# Editing an antibody Fv against a nucleotidyltransferase domain

Our target was the polymerase beta nucleotidyltransferase domain-containing protein from unclassified Candidatus Micrarchaeota.

Target sequence: MAVKQGKELRALAAKIVPILQAVGVRRAGLFGSYARGDARTDSDVDVLILPPKGFDLLDLGGLVIQLRSVLKKEVDVVTYGSLDSRIKERVLSQEVRII

Starting Fv, numbered sequentially along each chain: VH: EVQLVQSGAEVKKPGASVKVSCKASGFTFGLLFMHWVRQRPGQGLEWIGWIFPFNGKKMFDPKFQGKARITVDASISTAYLELSRLRSDDTAVYYCSRGSLDYWGQGTLVTVSS VL: AVVMTQTPLSLPVTLGQPASISCKSSQSLLDEFGQNNLNWFQQRPGQSPKRLIYLASDRDSGVPDRFSGSGSGTDFTLKISRVEAEDLGVYYCWQVNDLLITFGQGTKLEIK

Here is the predicted structure of the unmutated complex.
Amino acid sequence: MAVKQGKELRALAAKIVPILQAVGVRRAGLFGSYARGDARTDSDVDVLILPPKGFDLLDLGGLVIQLRSVLKKEVDVVTYGSLDSRIKERVLSQEVRII
Amino acid sequence: EVQLVQSGAEVKKPGASVKVSCKASGFTFGLLFMHWVRQRPGQGLEWIGWIFPFNGKKMFDPKFQGKARITVDASISTAYLELSRLRSDDTAVYYCSRGSLDYWGQGTLVTVSS
Amino acid sequence: AVVMTQTPLSLPVTLGQPASISCKSSQSLLDEFGQNNLNWFQQRPGQSPKRLIYLASDRDSGVPDRFSGSGSGTDFTLKISRVEAEDLGVYYCWQVNDLLITFGQGTKLEIK
């Protein structure tokens, strides 16, 4: 179970990491079901990023569109600074760093 | 060097359609939004919409929905704006721009007159 | 939709003197990164728009330091410390929200 989920997470990261690096992201992780190891085929991919300086809402929107197209899954991109304080500790404790 | 080169001026009659092109060079075409913006004579800028060339996703200002069509041909790094059922108040300069509107084409004058 | 309101719409100036243009948005432009998604264009007569300022206060490449942007939330200002003849033209603020873009009406900077 854990080996299969680790392989699936590594395969997902292999697709995500180059896209994030191309837009200048130097810190990122996965959270949610893929990070916990309980993802289903229809599960969202939850990505946590530290955006580069100057990263605006058009940059974020383009990143989300590109990730959804490549992964053929729903993708949510969240920044470390935008985490709701009520869930921040839980999300960070789940995070699996990919960059 | 980033360049956005637009097609030449057009003169059309009311009811006709027009298709304006914007050829991009100097950057990866598929990875940035391509925008269209209108400027009527003596007036300000009006955003029409964008396309994300990687997958063809589009968004329009509501007032251009159904009036404007935006497409791309990625093989030649070109975005297109098509306007249908032209009226005299569609007379304007039409600009393309990319990404966060940091580079602009030279503009294409479309004149609609009887 | 977010409404952008510029004042004044026409700004007569004397060369060598400062100029100031206000832009107000109908809702906060502060994003989830803590940045204000407010930008300024310059459009000289007969030319395409040119980006001057992005993220409220960052000058674009090649923009002289006499141009400065400030403000946060809903209230923003573009200042020119000493107006030169090449600065004449129309200035627009603009914003992005939910990937929709809106422009202010423009402020025409012209000789008194």

Every structure and binding change you will meet here was predicted by computation, not measured.

## The heavy-chain loops and the target's helical face

The first candidate changed heavy-chain phenylalanine 33 to aspartate and glycine 99 to tyrosine. The predicted interface was far less stable, and the starting design remained the reference. Phe33, in CDR-H1, had lain across the target's Leu58, Gly61, Gly62 and Ile65, while Gly99, in CDR-H3, only grazed Leu58. No reliable pose emerged, but a charge on that nonpolar patch and a ring replacing glycine were both plausible liabilities.

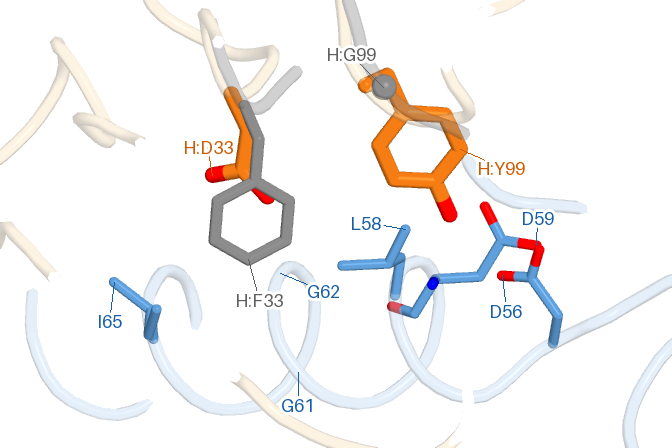
Heavy-chain phenylalanine 33 to aspartate and glycine 99 to tyrosine, overlaid on the earlier pose near target Leu58 and Ile65, with old side chains gray, new ones orange and the target blue. Here and below, any dashes link polar atoms that lie close in one sampled model; a bond that most other predictions lack is treated as absent in the text.

Next came heavy-chain phenylalanine 54 to tyrosine and serine 100 to alanine, a much weaker predicted hit than the reference. Phe54, in CDR-H2, had rested on the target's Gln66, Ser69 and Val70, and Ser100 had hydrogen-bonded to its Asp56. Alanine's side chain cannot make that bond, though without a dependable pose we could not apportion blame.

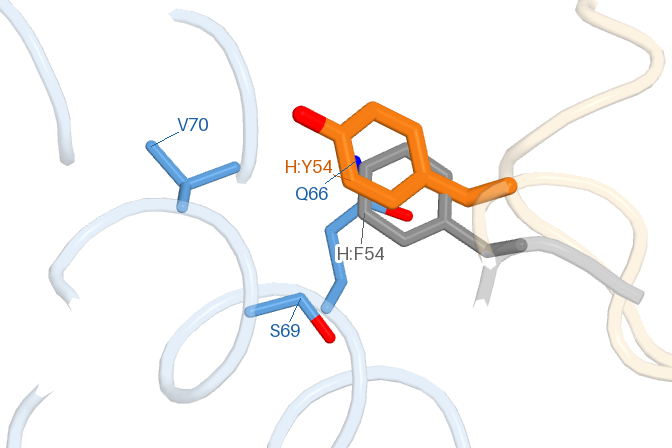
Heavy-chain phenylalanine 54 to tyrosine, beside target Gln66, Ser69 and Val70.

The variant with heavy-chain serine 100 to lysine and light-chain valine 96 to alanine showed better predicted binding and became the reference. In place of serine's hydrogen bond, Lys100 lay along the target's Asp56, Leu58 and Asp59, forming a salt bridge with Asp59. Ala96, in CDR-L3, kept valine's contact with Leu58. A long, positive side chain seemed suited to this acidic spot, although neither edit was tested alone.

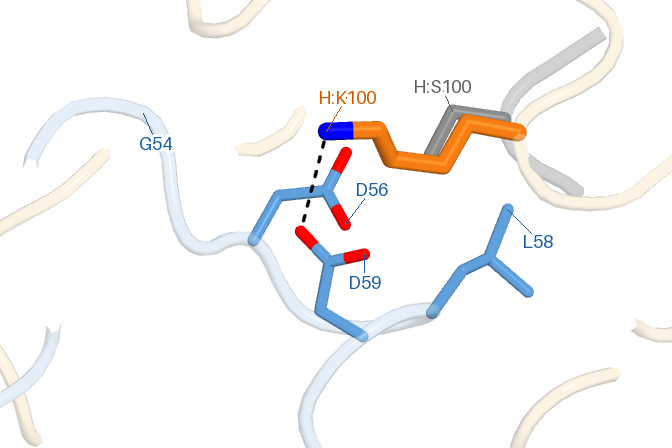
Heavy-chain serine 100 to lysine, with target Gly54, Asp56, Leu58 and Asp59.

Introduced together, heavy-chain phenylalanine 52 to tryptophan, light-chain aspartate 98 to asparagine and light-chain leucine 99 to isoleucine severely impaired predicted binding. Phe52 had covered the target's Gly62, Ile65 and Gln66, Leu99 had met Leu58 and Gly61, and Asp98 had no lasting contact. The complex could not be modelled with confidence; perhaps a larger ring or an earlier branch fitted the helix poorly.

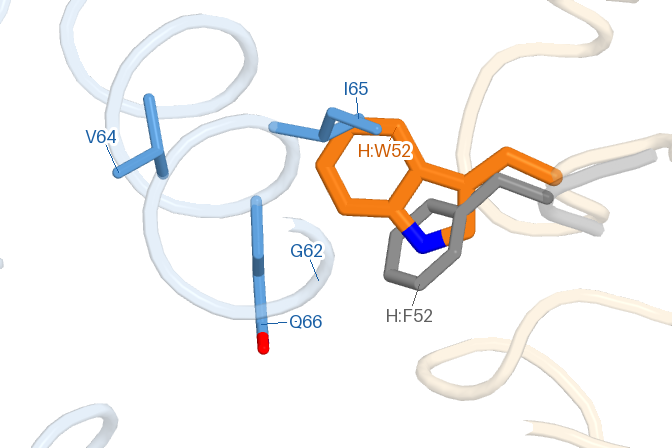
Heavy-chain phenylalanine 52 to tryptophan, overlaid on the earlier pose near target Gly62, Ile65 and Gln66.

With heavy-chain lysine 58 to alanine, heavy-chain lysine 100 to alanine and light-chain alanine 96 to valine, the modelled interface was much less stable. No trustworthy pose remained. Heavy-chain Lys58 had made no persistent contact, and valine at light-chain 96 had been tolerated at the start. That left the removal of Lys100, with its salt bridge to the target's Asp59, as the likeliest cause.

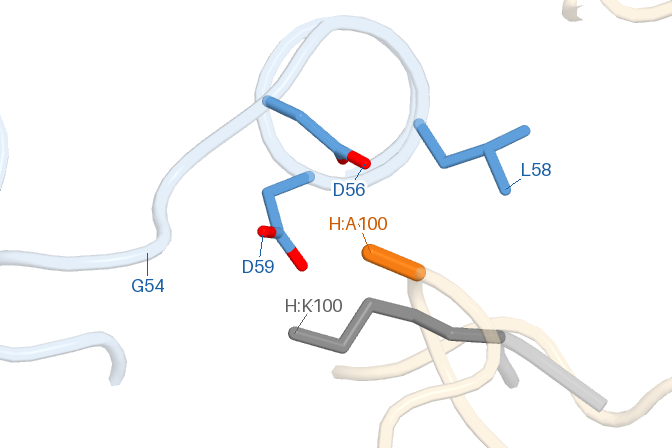
Heavy-chain lysine 100 to alanine, near target Asp56, Leu58 and Asp59.

## Around the target's Leu57 and Leu58

The binder with light-chain glutamate 32 to asparagine and asparagine 97 to methionine was predicted to be a comparable hit, so the reference stood. Glu32, in CDR-L1, had brushed the target's Val77 and Ser82; asparagine brushed only Ser82. Met97 settled against Leu57, which Asn97 had hardly reached, yet the extra packing brought no evident net gain.

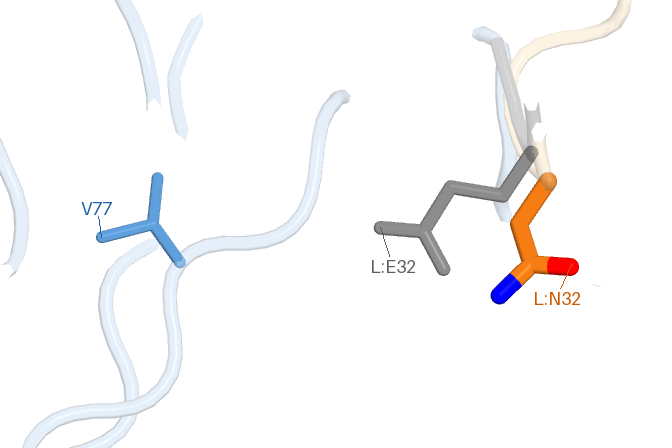
Light-chain glutamate 32 to asparagine, near target Val77.

The candidate carrying heavy-chain glycine 99 to proline and light-chain aspartate 98 to glycine showed far poorer predicted binding. Pro99 lost glycine's faint contact with the target's Leu58, Gly98 picked one up, and the pose shifted. Despite new contacts elsewhere, heavy-chain Phe33 came off Gly61 and Ile65. Proline restricts a backbone and glycine loosens it, so either could have reshaped its loop.

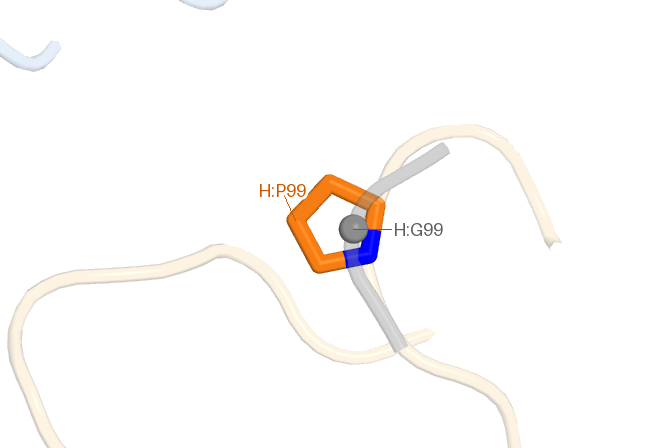
Heavy-chain glycine 99 to proline, with the earlier binder overlaid on the new pose.

Changing heavy-chain phenylalanine 33 to tryptophan and light-chain asparagine 37 to aspartate greatly impaired modelled binding. Trp33 kept phenylalanine's contacts and added a hydrogen bond to the backbone of the target's Leu58, and heavy-chain Lys100 gained a salt bridge with Asp56. But Asp37 lost asparagine's hydrogen bond to the Leu57 backbone and put a negative charge near that same Asp56. Repulsion may have outweighed the additions.

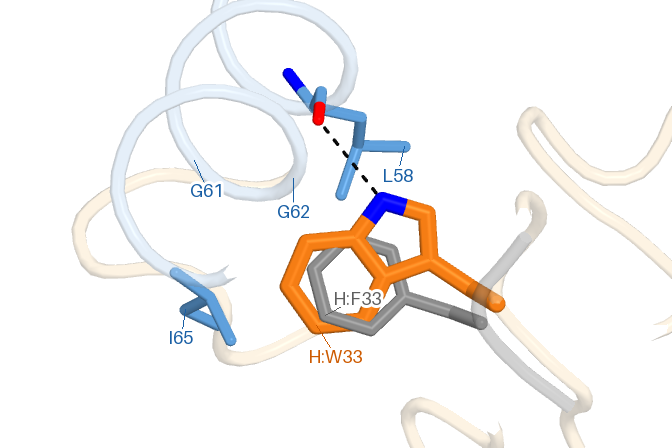
Heavy-chain phenylalanine 33 to tryptophan, against target Leu58, Gly61, Gly62 and Ile65.

After heavy-chain asparagine 55 to histidine and light-chain leucine 99 to phenylalanine, the interface was predicted to be far less stable. His55 kept the contact with the target's Ser69 and added Ile65, while Phe99 met Leu58 and Gly61 as leucine had. The losses appeared elsewhere: heavy-chain Phe54 left Gln66 and Ser69, and heavy-chain Lys57 left Ile65. The added bulk may have nudged CDR-H2 out of place.

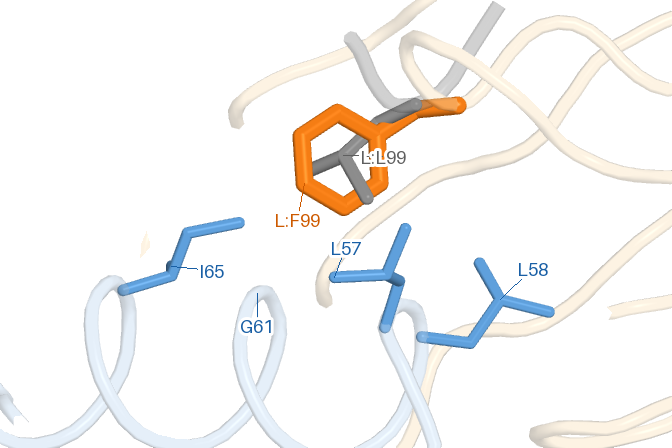
Light-chain leucine 99 to phenylalanine, with target Leu57, Leu58, Gly61 and Ile65.

Heavy-chain leucine 31 to valine, light-chain aspartate 98 to threonine and light-chain leucine 99 to proline gave a much weaker predicted hit, with no credible pose. Leu31 had only skimmed the target's Gln66, and Asp98 had no stable partner. Leu99 had pressed on Leu58 and Gly61, so proline there, shorter and more constraining, was the natural suspect.

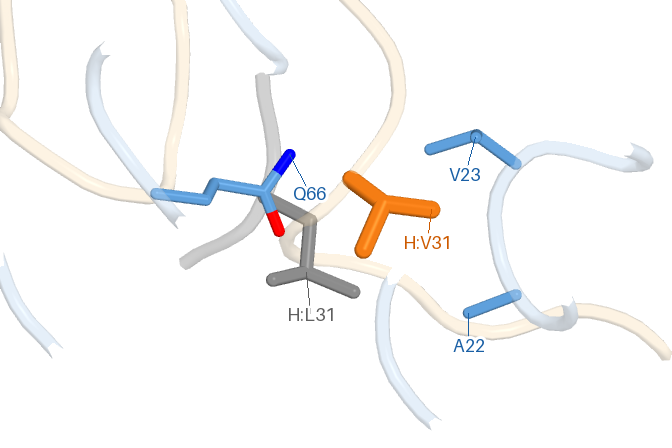
Heavy-chain leucine 31 to valine, near target Ala22, Val23 and Gln66.

## CDR-L1, CDR-H2 and their neighbours

The variant combining heavy-chain phenylalanine 54 to leucine, light-chain phenylalanine 33 to leucine and light-chain asparagine 97 to leucine showed better computed binding and became the reference. Light-chain Phe33 had touched the target's Leu60, Thr79 and Ser82; leucine instead nestled among Phe55, Asp56, Leu57 and Leu60, and neighbouring Glu32 gained packing on Leu57 and Leu60. Meanwhile, heavy-chain Leu54 kept only Gln66, light-chain Leu97 still just grazed Leu57, and light-chain Asn37 lost its hydrogen bond to the target's backbone. A better CDR-L1 fit was a reasonable explanation, though an unproven one.

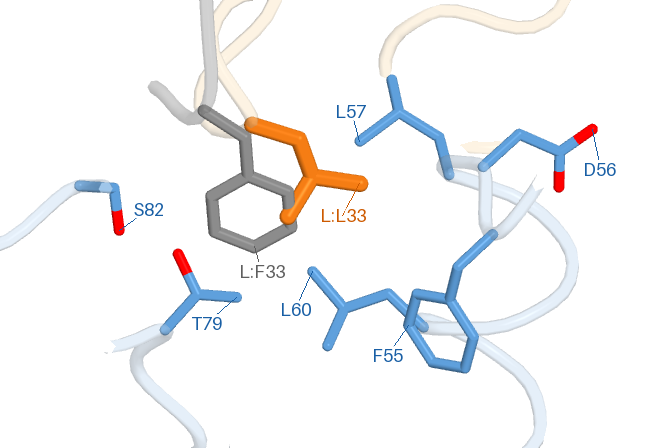
Light-chain phenylalanine 33 to leucine, among target Phe55, Leu57, Leu60, Thr79 and Ser82.

Heavy-chain phenylalanine 33 to glutamate, phenylalanine 52 to leucine and leucine 54 to isoleucine, together with light-chain leucine 97 to methionine, sharply impaired predicted binding. No convincing pose was found. The two rings had covered the target's helix from Leu58 to Gln66, whereas the other two positions contributed less contact. Losing both rings while bringing an acid to a nonpolar surface was probably costly.

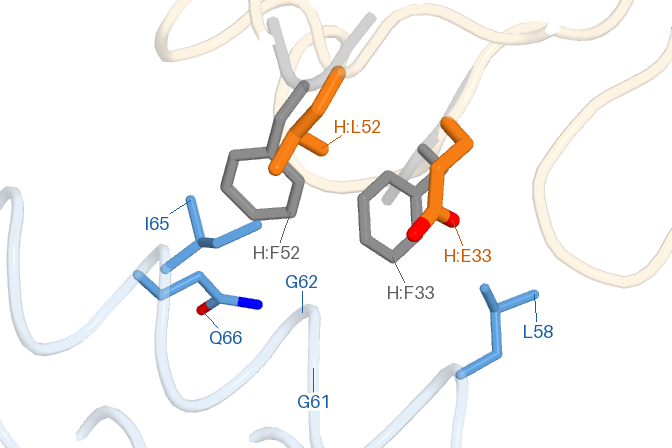
Heavy-chain phenylalanine 33 to glutamate and phenylalanine 52 to leucine, beside target Leu58, Gly62, Ile65 and Gln66.

With heavy-chain lysine 57 to tyrosine, heavy-chain glycine 99 to isoleucine and light-chain aspartate 31 to glycine, the computed interface was much less stable. Tyr57 held the target's Ile65 more loosely than lysine had, and Ile99, like glycine, only skimmed Leu58. Light-chain residues 31 to 33 all let go of Leu57, and light-chain Gln35 lost its hydrogen bond to the Phe55 backbone. Light-chain Asn37 regained its own bond, but CDR-L1 seemed to have been unseated.

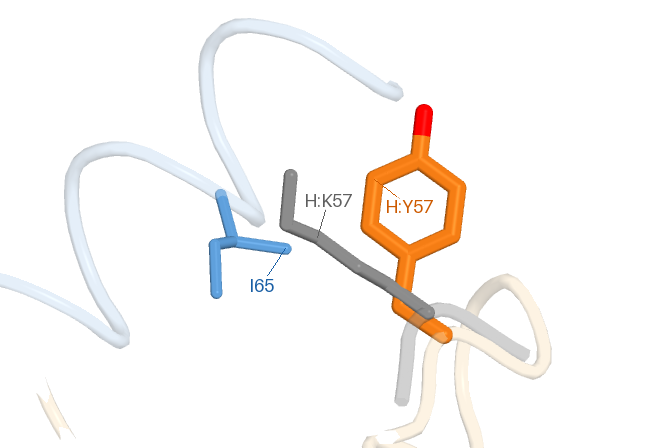
Heavy-chain lysine 57 to tyrosine, beside target Ile65.

The binder with heavy-chain glycine 30 to leucine and leucine 31 to phenylalanine, plus light-chain asparagine 37 to tyrosine and alanine 96 to valine, was a far weaker modelled hit. Leu30 stayed clear of the target, Phe31 and Tyr37 kept their contacts with Gln66 and Leu57 respectively, and Val96 reached Leu57 as well as Leu58. Despite other gains, light-chain Asp31 and Glu32 lost Leu57, and heavy-chain Lys57 lost Ile65. Crowding around Leu57 was one possible reading.

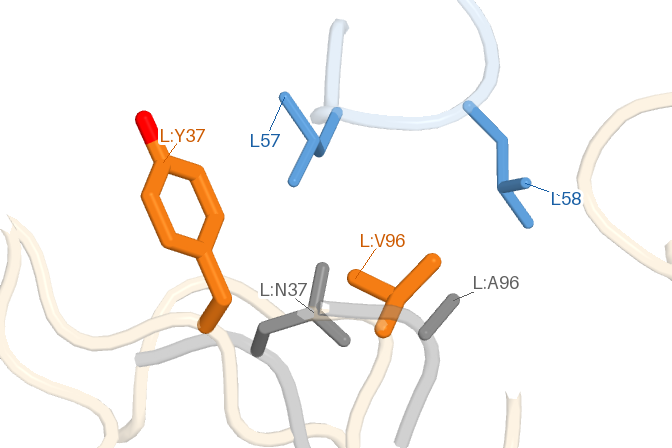
Light-chain alanine 96 to valine and asparagine 37 to tyrosine, around target Leu57 and Leu58.

The candidate with heavy-chain glycine 30 to leucine and lysine 57 to glutamate, plus light-chain glutamate 32 to valine and alanine 56 to valine, showed better predicted binding and became the reference. Val32 traded glutamate's packing on the target's Leu57 and Leu60 for a hydrogen bond from its own backbone to Ser82. Glu57 lay against Ile65 as lysine had, despite the reversed charge, and neither Leu30 nor Val56 made lasting contact. The new bond may have helped, but the contacts left the gain largely unexplained.

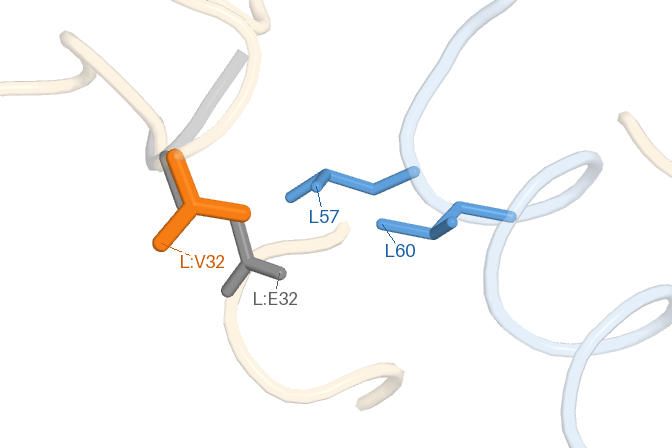
Light-chain glutamate 32 to valine, near target Leu57 and Leu60.

## The whole interface

That last reference was the best design overall, with a confidently modelled interface and far better predicted binding than the start.

Its sequence: VH: EVQLVQSGAEVKKPGASVKVSCKASGFTFLLLFMHWVRQRPGQGLEWIGWIFPLNGEKMFDPKFQGKARITVDASISTAYLELSRLRSDDTAVYYCSRGKLDYWGQGTLVTVSS VL: AVVMTQTPLSLPVTLGQPASISCKSSQSLLDVLGQNNLNWFQQRPGQSPKRLIYLVSDRDSGVPDRFSGSGSGTDFTLKISRVEAEDLGVYYCWQALDLLITFGQGTKLEIK

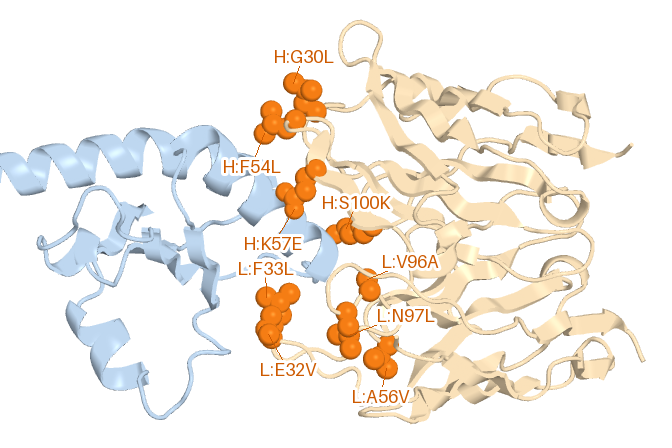
The final complex, with the target pale blue, the binder pale orange and side chains that differ from the start as orange spheres.

So what did this target want? Because edits always came in groups, we could only read tendencies. The predictions favored nonpolar cover for its helix: phenylalanines at heavy-chain 33 and 52 over the exposed Gly61, Gly62 and Ile65, with light-chain Trp94, a small Ala96 and Leu99 around Leu58. They favored a long, positive side chain at heavy-chain 100, beside the target's Asp56 and Asp59. In CDR-L1, they favored Leu33 against the target's Phe55, Leu57 and Leu60, supported by Asp31 and Asn37 on Leu57 and by Gln35 bonding to the Phe55 backbone.

The things to avoid, by those same predictions, were acids at heavy-chain 33 or near the target's Asp56, alanine at heavy-chain 100, and larger rings in already packed positions. Every candidate that replaced heavy-chain Gly99, light-chain Asp98 or light-chain Leu99 also fared much worse. Above all, the predictions favored edits that kept the helix covered and CDR-L1 seated on the target's Leu57.